The target is a VRR-NUC domain-containing protein.

Target sequence: MTPEKKVKQKVKKILKELSCYYCTPATGGYGFSGVPDFIVSYRGKFIGIECKANGNKPTALQEKNLNDIKNSLGQSLVVDETNVDMLECLILSSESNI

Starting antibody Fv, with each chain numbered sequentially: VH: EVQLVESGGGLVQPGKSLKLSCEASGFSLSSYSMHWVRQAPGRGLESVAYIYHLLNKIKYADAVKGRFTVSRDNAKNLLFLQMNILKSEDTAMYYCARSYLEDNYWGQGTMVTVSS VL: DIQMTQSPSSLPASLGDRVTINCQASQDIDDYVNWYQQKPGKAPKLLIYYADSLQDGVPSRFSGSGSGRDSSFTISSLESEDIGSYYCQQDWDRPDTFGPGTKLEIK

Predicted starting complex, target first:
């Protein structure tokens, strides 16, 4: 299992713990490019989560999608090995903004 | 340095109650999900209960729903399993565990025997 | 609750053998399966998490694979210290149910 896949699996587990609705958009050429790895709804908040590992950063298209979500009053998160343990708190704090 | 120590096991008659304790050291219970797992003599492992650390989310195995209750005292760093209406099939070694991915710590267990 | 099944229930094997234990879930659990070893009188020890990830300090002769409903656990060359009981466990949906176990014995 790759380091990035491990991050994705940990994120999926956290989303299930919080009872979020989520999906993992397919990228097989039929949708928008650079969409986040997870699209999440939690207590009315739209959340996009991009997973990275090994110091990798979002691509320009991924950054654009994350910014478009933020500019639409959603929450955008980039999650890697260094911050995945804070994800629960980050999602719960977005709840307090509603 | 993470340690879990179960206590409160013993011999109890069917229909009676017993409360198990798990003392955590080396970490705060307020920061971690916890499990109760049991094993009847000569039998396999069976999950009993799960408590999530951030929300009021507790899950029970079907066999114990309505009879067992998990609680915790974060200030004392204690996890509890209240077992009511005990049956002979509840006879088992009871473990508390901190388990999440590679994060895996178990106590030594405390034995509960339900017998007339 | 997700039901886990496990085969074989008892596995006599010789030192140096390749040993495989199979596990099946009652529903799709993706790769959310763990493998535990238990010695008599001891608490279980985690060997493998997320189907194929080896726990720190676990010898490389242990391996796992699986996705969906089916998973497997393999010891590439059995050693005498590998005697004990082996359990699969799903952690896709709470509570985290275990398989019934496989007792591994030297024949």
């Amino acid at each position: 299992m790759t380091p990035e896949k491990k991050v994705k699996q940990k994120v999926k587990k956290i989303l299930k713990e919080l009872s979020c609705y989520y999906c993992t958009p397919a990228t097989g050429g039929y949708g928008f490019s650079g969409v986040p790895d997870f699209i999440v709804s939690y207590r009315g908040k739209f959340i996009g989560i991009e997973c990275k590992a090994n110091g990798n950063k979002p691509t320009a298209l991924q950054e654009k999608n994350l910014n478009d979500i933020k500019n639409s009053l959603g929450q955008s998160l980039v999650v890697d090995e260094t911050n995945v343990d804070m994800l629960e708190c980050l999602i719960l704090s977005s709840e307090s903004n509603i | 340095e993470v340690q879990l120590v179960e206590s409160g096991g013993g011999l109890v008659q069917p229909g009676k109650s017993l409360k198990l304790s798990c003392e955590a050291s080396g970490f705060s219970l307020s920061s971690y999900s916890m499990h109760w797992v049991r094993q009847a003599p000569g039998r396999g492992l069976e999950s009993v209960a799960y408590i999530y650390h951030l929300l009021n989310k507790i899950k029970y195995a079907d066999a114990v729903k309505g009879r067992f209750t998990v609680s915790r005292d974060n200030a004392k760093n204690l996890l509890f399993l209240q077992m009511n209406i005990l049956k002979s099939e509840d006879t088992a070694m009871y473990y508390c565990a901190r388990s999440y991915l590679e994060d895996n710590y178990w106590g030594q267990g405390t034995m509960v025997t339900v017998s007339s | 609750d997700i039901q886990m099944t496990q085969s074989p229930s008892s596995l006599p094997a010789s030192l140096g053998d390749r040993v495989t234990i199979n596990c099946q879930a009652s529903q799709d659990i993706d790769d959310y399966v763990n493998w535990y070893q238990q010695k008599p009188g001891k608490a279980p020890k985690l060997l493998i998490y997320y189907a194929d990830s080896l726990q720190d300090g676990v010898p490389s002769r242990f391996s796992g694979s699986g996705s969906g409903r089916d998973s497997s656990f393999t010891i590439s060359s059995l050693e005498s210290e590998d005697i004990g009981s082996y359990y699969c466990q799903q952690d896709w949906d709470r509570p985290d149910t275990f398989g019934p176990g496989t007792k591994l014995e030297i024949k």

All structures and shifts in binding described here come from computation, and none was measured.

The first step, light-chain D30Q, came out about level in the prediction with the starting design, which served as the template. This CDR-L1 aspartate had formed a salt bridge with target K12, and the glutamine made a hydrogen bond to the same lysine. A neutral polar partner seemed to serve K12 about as well as a charged one. The template kept D30.

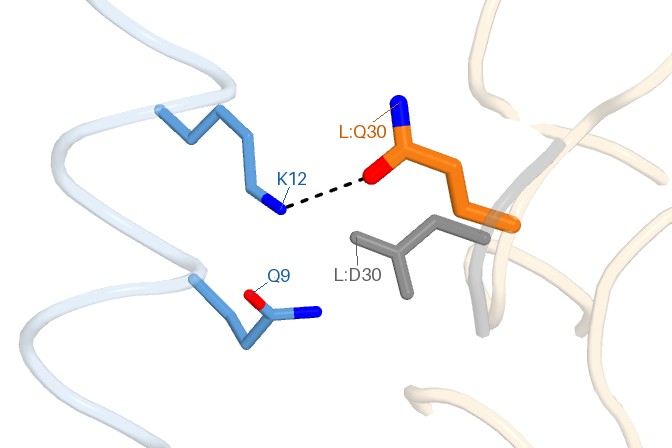
Light-chain D30Q near target Q9 and K12, with the old side chain in gray, the new one in orange and the target's residues in blue. Here and below, any dashes link polar atoms that lie close in one sampled model; the description keeps to bonds found in a majority of the models.

Heavy-chain K57P and light-chain R94K, made together, were predicted to destabilize the complex. In CDR-H2, K57 had held target E17 through both a salt bridge and a hydrogen bond to its backbone, while the proline made no lasting contact. In CDR-L3, the new lysine behaved much as R94 had, pairing with E17 and lying near the like charge of target K13. The proline was therefore the likelier cause, although the two changes were not separated. Neither was kept.

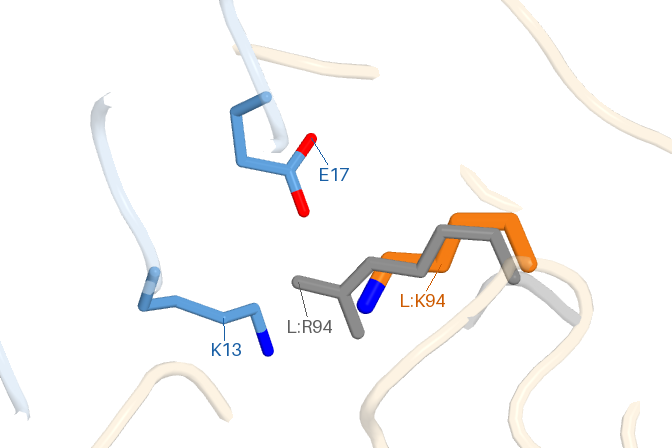
Light-chain R94K beside target K13 and E17.

With heavy-chain Y50L, the modelled interaction got weaker. The CDR-H2 tyrosine had rested against target E17 and hydrogen-bonded to it, and the shorter leucine lost steady contact. Its neighbors shifted too: heavy-chain Y52 gave up its contact with target L18 and moved its hydrogen bond from target E88 to E17, while heavy-chain K57 lost its bond to the E17 backbone. New contacts from heavy-chain L54 to target C89 and from heavy-chain E102 to target K10 evidently did not compensate. This step could not tell whether the ring or the hydroxyl was missed more. Y50 stayed.

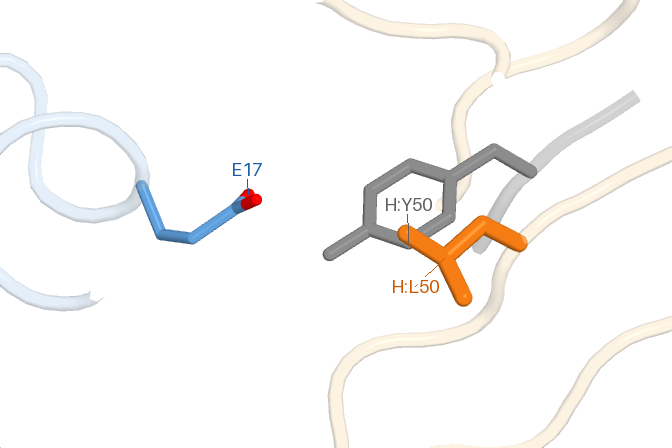
Heavy-chain Y50L and target E17.

The next step paired heavy-chain Y100R with heavy-chain L101F in CDR-H3, and it came out ahead in the prediction. Y100 had lain against target K13, whereas the arginine formed a salt bridge with target E88. L101 had touched only target K10, and the larger phenylalanine spread across K10, K13 and I14. Light-chain D30 also gained a hydrogen bond to target Q9, and light-chain D31 a contact with target M1.

Both changes made chemical sense. The arginine supplied a positive charge to an acidic part of the target, and the ring covered an isoleucine and the nonpolar stems of two lysines. Since they arrived together, neither could take the credit alone. Both entered the template.

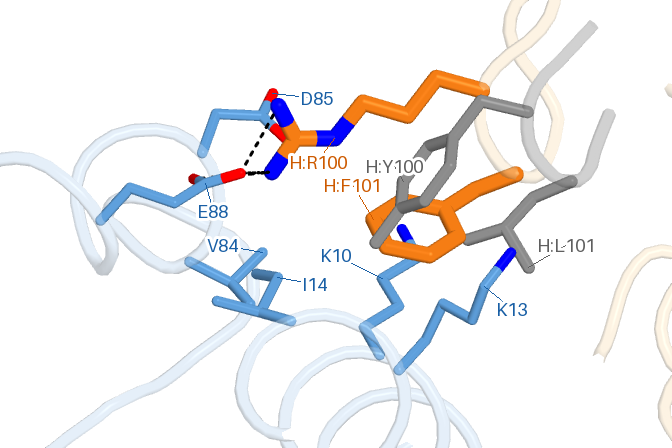
Heavy-chain Y100R and L101F among target K10, K13, I14, V84, D85 and E88.

Light-chain D91N left predicted binding about where it was. The CDR-L3 aspartate had used its backbone to hydrogen-bond to target K13, and the asparagine only grazed that lysine. Neither the bond nor the negative charge appeared to contribute much in this template, which retained D91.

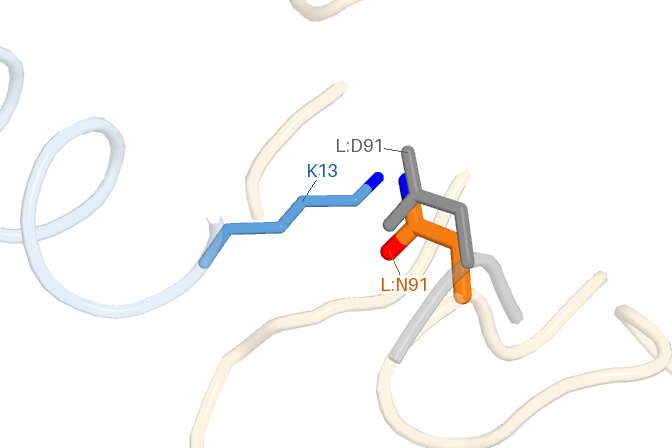
Light-chain D91N next to target K13.

Heavy-chain L54M made no appreciable difference to the modelled interaction. The CDR-H2 leucine had sat against target E88 and L92, and the longer, more flexible methionine kept both contacts and reached C89 as well. Either hydrophobic side chain seemed adequate for this stretch of the target, and the extra reach brought no evident benefit. The change was not adopted.

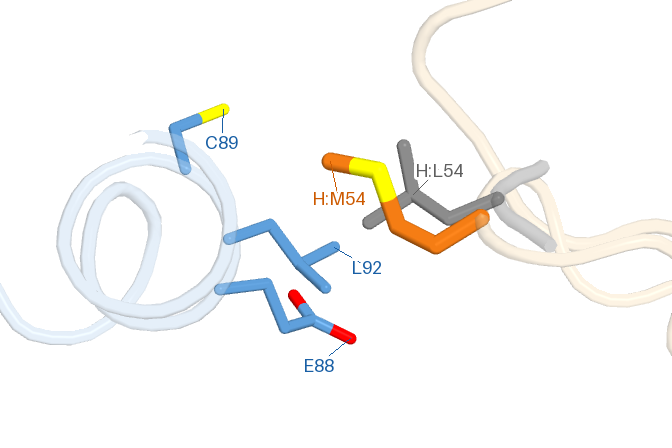
Heavy-chain L54M with target E88, C89 and L92.

Heavy-chain N104I was predicted to stabilize the complex. Neither the asparagine nor the isoleucine at this CDR-H3 position made steady contact with the target, so direct contacts did not explain the result. The differences lay elsewhere. Heavy-chain R100 added a salt bridge to target D85 and a hydrogen bond to its backbone, while heavy-chain Y52 lost contact with target L18 and heavy-chain F101 with target K13. One possible reading was that the branched isoleucine altered how the loop sat, letting R100 engage two acidic residues at once. I104 was carried forward into the template.

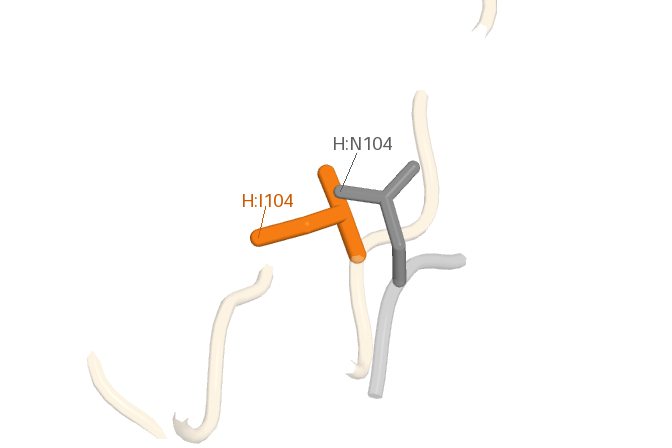
Heavy-chain N104I, with no target residue close enough to be drawn.

When heavy-chain R100N was combined with light-chain D31M, the design came out behind in the prediction. The short, neutral asparagine lost all of the arginine's bonds to target D85 and E88 and only brushed target K10. In CDR-L1, the methionine preserved the aspartate's contact with target M1 but not its hydrogen bond to Q9. Heavy-chain F101 also slipped from target I14 toward K13. Losing the salt bridges looked the more serious disturbance, though the pairing left that unproven. Both changes were discarded.

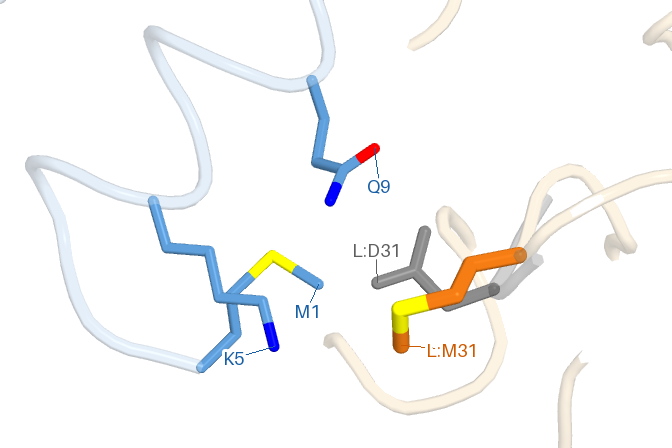
Light-chain D31M near target M1, K5 and Q9.

The step to heavy-chain L54Y finished roughly even with the template in the prediction. Here the leucine had touched only target E88, while the tyrosine covered E88, C89 and L92, and the adjacent heavy-chain L55 also reached L92. As with methionine, broader coverage brought no clear gain, which suggested that the position had room for bulk but little use for it. L54 remained.

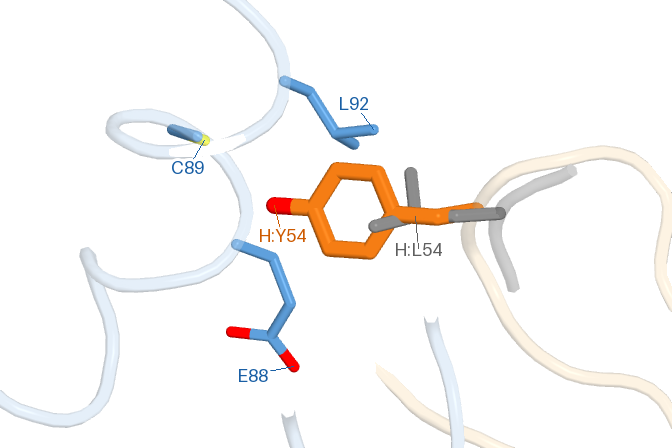
Heavy-chain L54Y alongside target E88, C89 and L92.

Light-chain Y32H together with light-chain W92E made the modelled interaction weaker. In CDR-L1, Y32 had lain along Q9, K12 and K13 of a target helix and hydrogen-bonded to the Q9 backbone. The smaller histidine lost all of this and touched target K16 instead. In CDR-L3, W92 had covered K12 and K16, and the glutamate replaced that packing with a salt bridge to K16. Meanwhile, light-chain D93 lost its own bridge to K16, and heavy-chain E102 its bridge to target K10.

The new acid thus took over a lysine that already had a partner. Large rings probably suited this surface because lysines offer long nonpolar stems as well as charged tips, but the cost could not be divided between the two changes. The template kept both aromatics.

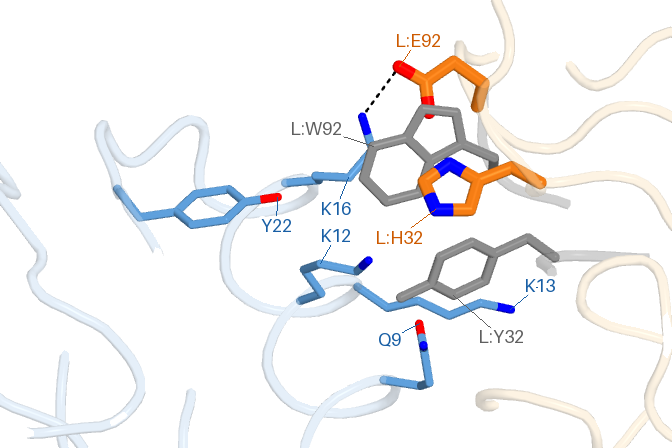
Light-chain Y32H and W92E with target Q9, K12, K13, K16 and Y22.

Heavy-chain Y52D with light-chain Y32L came out far behind in the prediction. Y52 had rested on target E17 and hydrogen-bonded to target E88. The aspartate lost that bond and placed a negative charge close to E17, and the salt bridge from heavy-chain K57 to E17 disappeared. On the light chain, the leucine retained only the contact with target K13, giving up Q9 and K12. A salt bridge gained between light-chain D31 and target K5 did not rescue the design. Charge repulsion in one place and lost packing in another plausibly added up, in unknown shares. Neither change was retained.

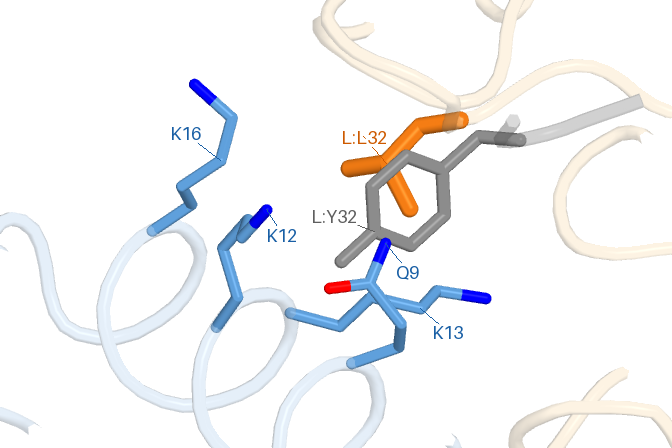
Light-chain Y32L beside target Q9, K12, K13 and K16.

The pair heavy-chain Y52F and heavy-chain R100G was predicted to destabilize the complex. The phenylalanine lay against target E17, L18 and E88 but had no hydroxyl with which to bond to E88. The glycine, lacking a side chain, lost the arginine's hold on target D85 and E88, and may also have loosened the loop. E88 was thereby deprived of two polar partners at once, so the step could not show whether Y52F alone was tolerable. The template was unchanged.

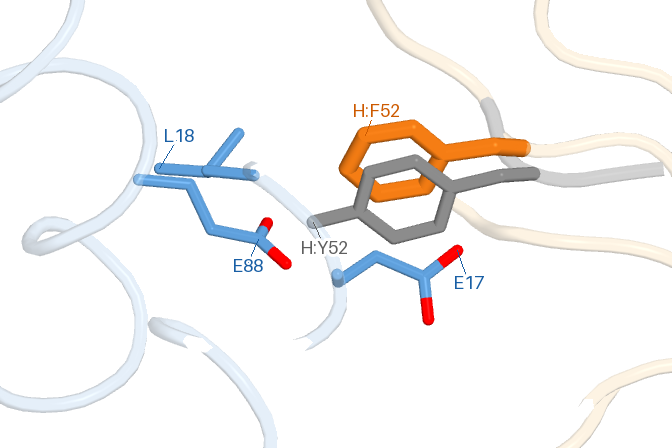
Heavy-chain Y52F with target E17, L18 and E88.

Light-chain D31L had essentially no effect on predicted binding. The aspartate had touched target M1 and hydrogen-bonded to Q9, whereas the leucine merely skimmed M1, K5 and Q9. Light-chain Y32 picked up a hydrogen bond to Q9, perhaps making up the difference. The aspartate thus seemed dispensable, which pointed further toward heavy-chain R100N as the costly half of the earlier step with light-chain D31M. With nothing gained, D31 stayed.

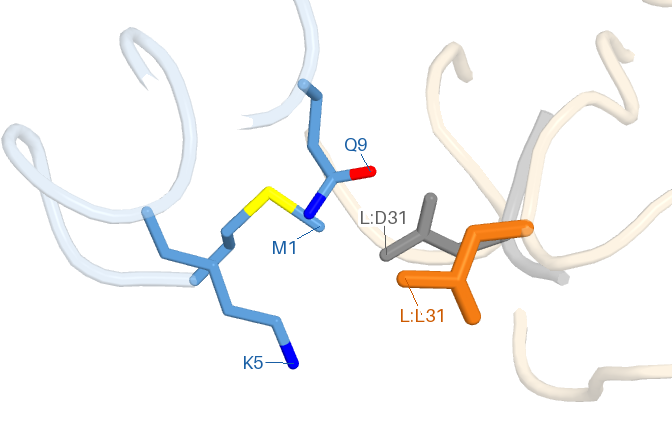
Light-chain D31L near target M1, K5 and Q9.

With heavy-chain F101R and light-chain Y32R, the modelled interaction got much weaker. F101 had nestled against target K10, I14 and V84. The arginine in its place kept K10 and I14, made a hydrogen bond from its own backbone to target K13, and formed salt bridges with target D85 and E88. However, heavy-chain R100 lost its bridges to those same acids, so the neighboring arginines had apparently competed for partners.

Light-chain R32 touched only K13, abandoning the tyrosine's contacts with target Q9 and K12 and bringing a positive charge to a lysine-rich helix. Either change could have been costly, and both were set aside.

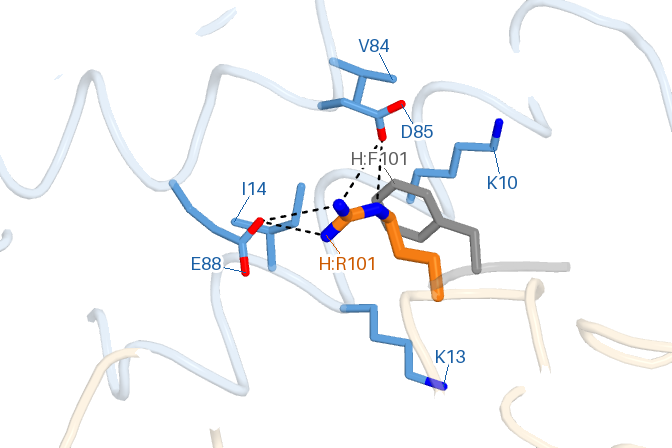
Heavy-chain F101R among target K10, K13, I14, V84, D85 and E88.

A step combining light-chain S53L and light-chain D93E came out behind in the prediction. In CDR-L2, the serine had hardly reached target M1 and K6, and the leucine settled against both. In CDR-L3, the aspartate had formed a salt bridge with target K16, but the glutamate made only marginal contact despite carrying the same charge. Heavy-chain E102 gained a bridge to K6. The extra length of the glutamate may have spoiled the fit to K16, though a cost from the leucine could not be excluded. The template took neither.

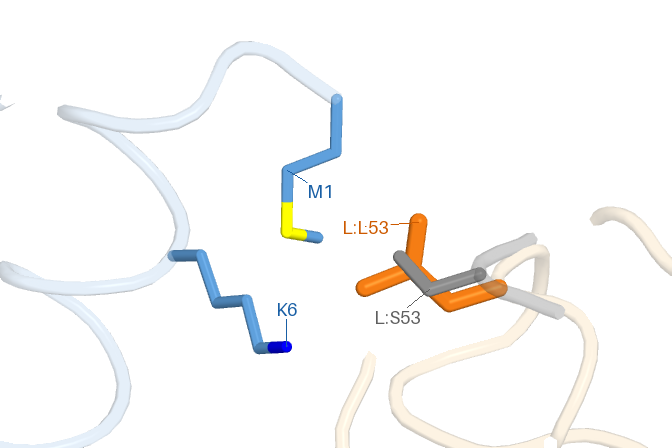
Light-chain S53L next to target M1 and K6.

Heavy-chain R100S plus heavy-chain F101Y was predicted to destabilize the complex. The serine made no lasting contact, forfeiting the bonds to target D85 and E88. The tyrosine kept target K10 and I14, exchanged V84 for K13 and E17, and hydrogen-bonded to E88, while heavy-chain E102 lost its salt bridge to target K10. A single hydroxyl was probably a poor substitute for an arginine spanning two acids, in line with the other steps that removed R100. These changes were dropped.

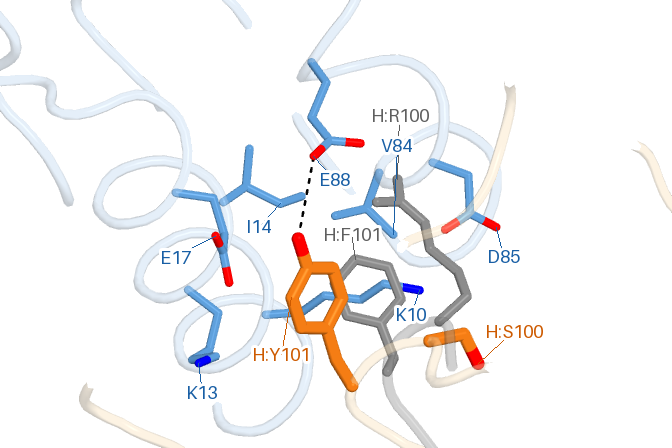
Heavy-chain R100S and F101Y with target K10, K13, I14, E17, V84, D85 and E88.

Heavy-chain Y50F came out about level in the prediction. The tyrosine had hydrogen-bonded to target E17, and the phenylalanine rested against that glutamate instead. Set beside the weaker result for leucine, obtained on an earlier template, this suggested that the aromatic ring mattered more than its hydroxyl. Y50 was retained.

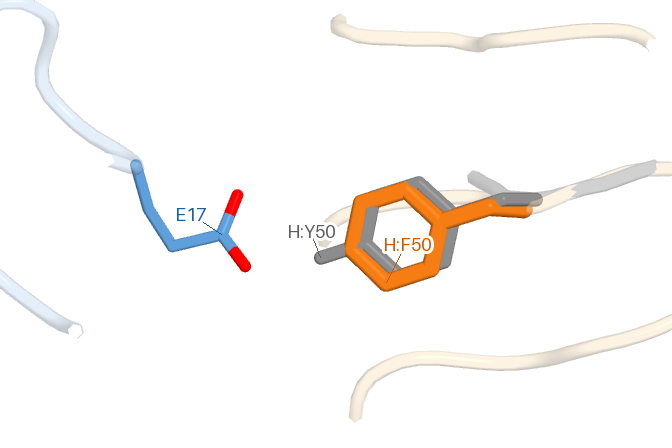
Heavy-chain Y50F and target E17.

The best design overall was the template carrying heavy-chain Y100R, L101F and N104I, with the light chain unaltered. It came out far ahead of the starting design in the prediction, and its interface was modelled with confidence.

Final sequence: VH: EVQLVESGGGLVQPGKSLKLSCEASGFSLSSYSMHWVRQAPGRGLESVAYIYHLLNKIKYADAVKGRFTVSRDNAKNLLFLQMNILKSEDTAMYYCARSRFEDIYWGQGTMVTVSS VL: DIQMTQSPSSLPASLGDRVTINCQASQDIDDYVNWYQQKPGKAPKLLIYYADSLQDGVPSRFSGSGSGRDSSFTISSLESEDIGSYYCQQDWDRPDTFGPGTKLEIK

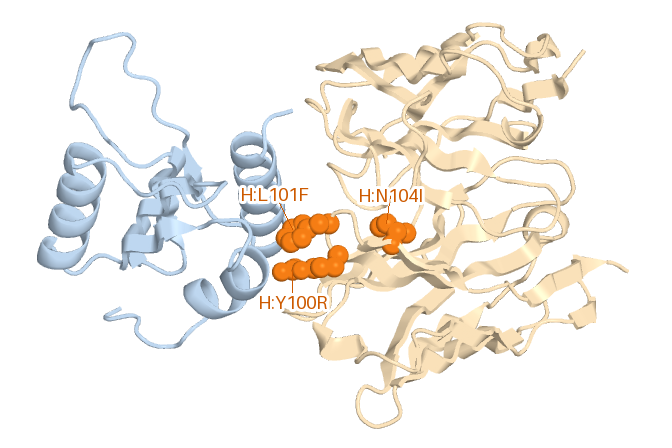
The whole final complex, with the target in pale blue, the binder in pale orange and the side chains that differ from the start as orange spheres.

Against this target, the predictions favored an arginine at heavy-chain 100 to bridge target D85 and E88, with a phenylalanine at heavy-chain 101 over target K10, I14 and V84. Every step that removed this arginine came out behind, though each included a second change. Isoleucine at heavy-chain 104 was the only change favored on its own, and it seemed to act indirectly.

Around target E17, the predictions favored an aromatic ring at heavy-chain 50, a tyrosine at heavy-chain 52 that also reached E88, and positive partners at heavy-chain 57 and light-chain 94. Along the target helix from Q9 to K16, they favored the large rings of light-chain Y32 and W92, with the short acid of light-chain D93 meeting K16. Apart from heavy-chain 50, these preferences rested on paired changes. Light-chain 30, 31 and 91 and heavy-chain 54 tolerated the single changes tried without a predicted gain.

The predictions argued against placing an acid beside target E17, removing that glutamate's lysine partner, or trading the aromatics on the lysine-rich helix for smaller or charged side chains. They also gave no support to adding a charge that merely took over an existing salt bridge. What they favored was aromatic cover for the target's lysine stems and nonpolar residues, together with well-placed positive charges for E17, D85 and E88.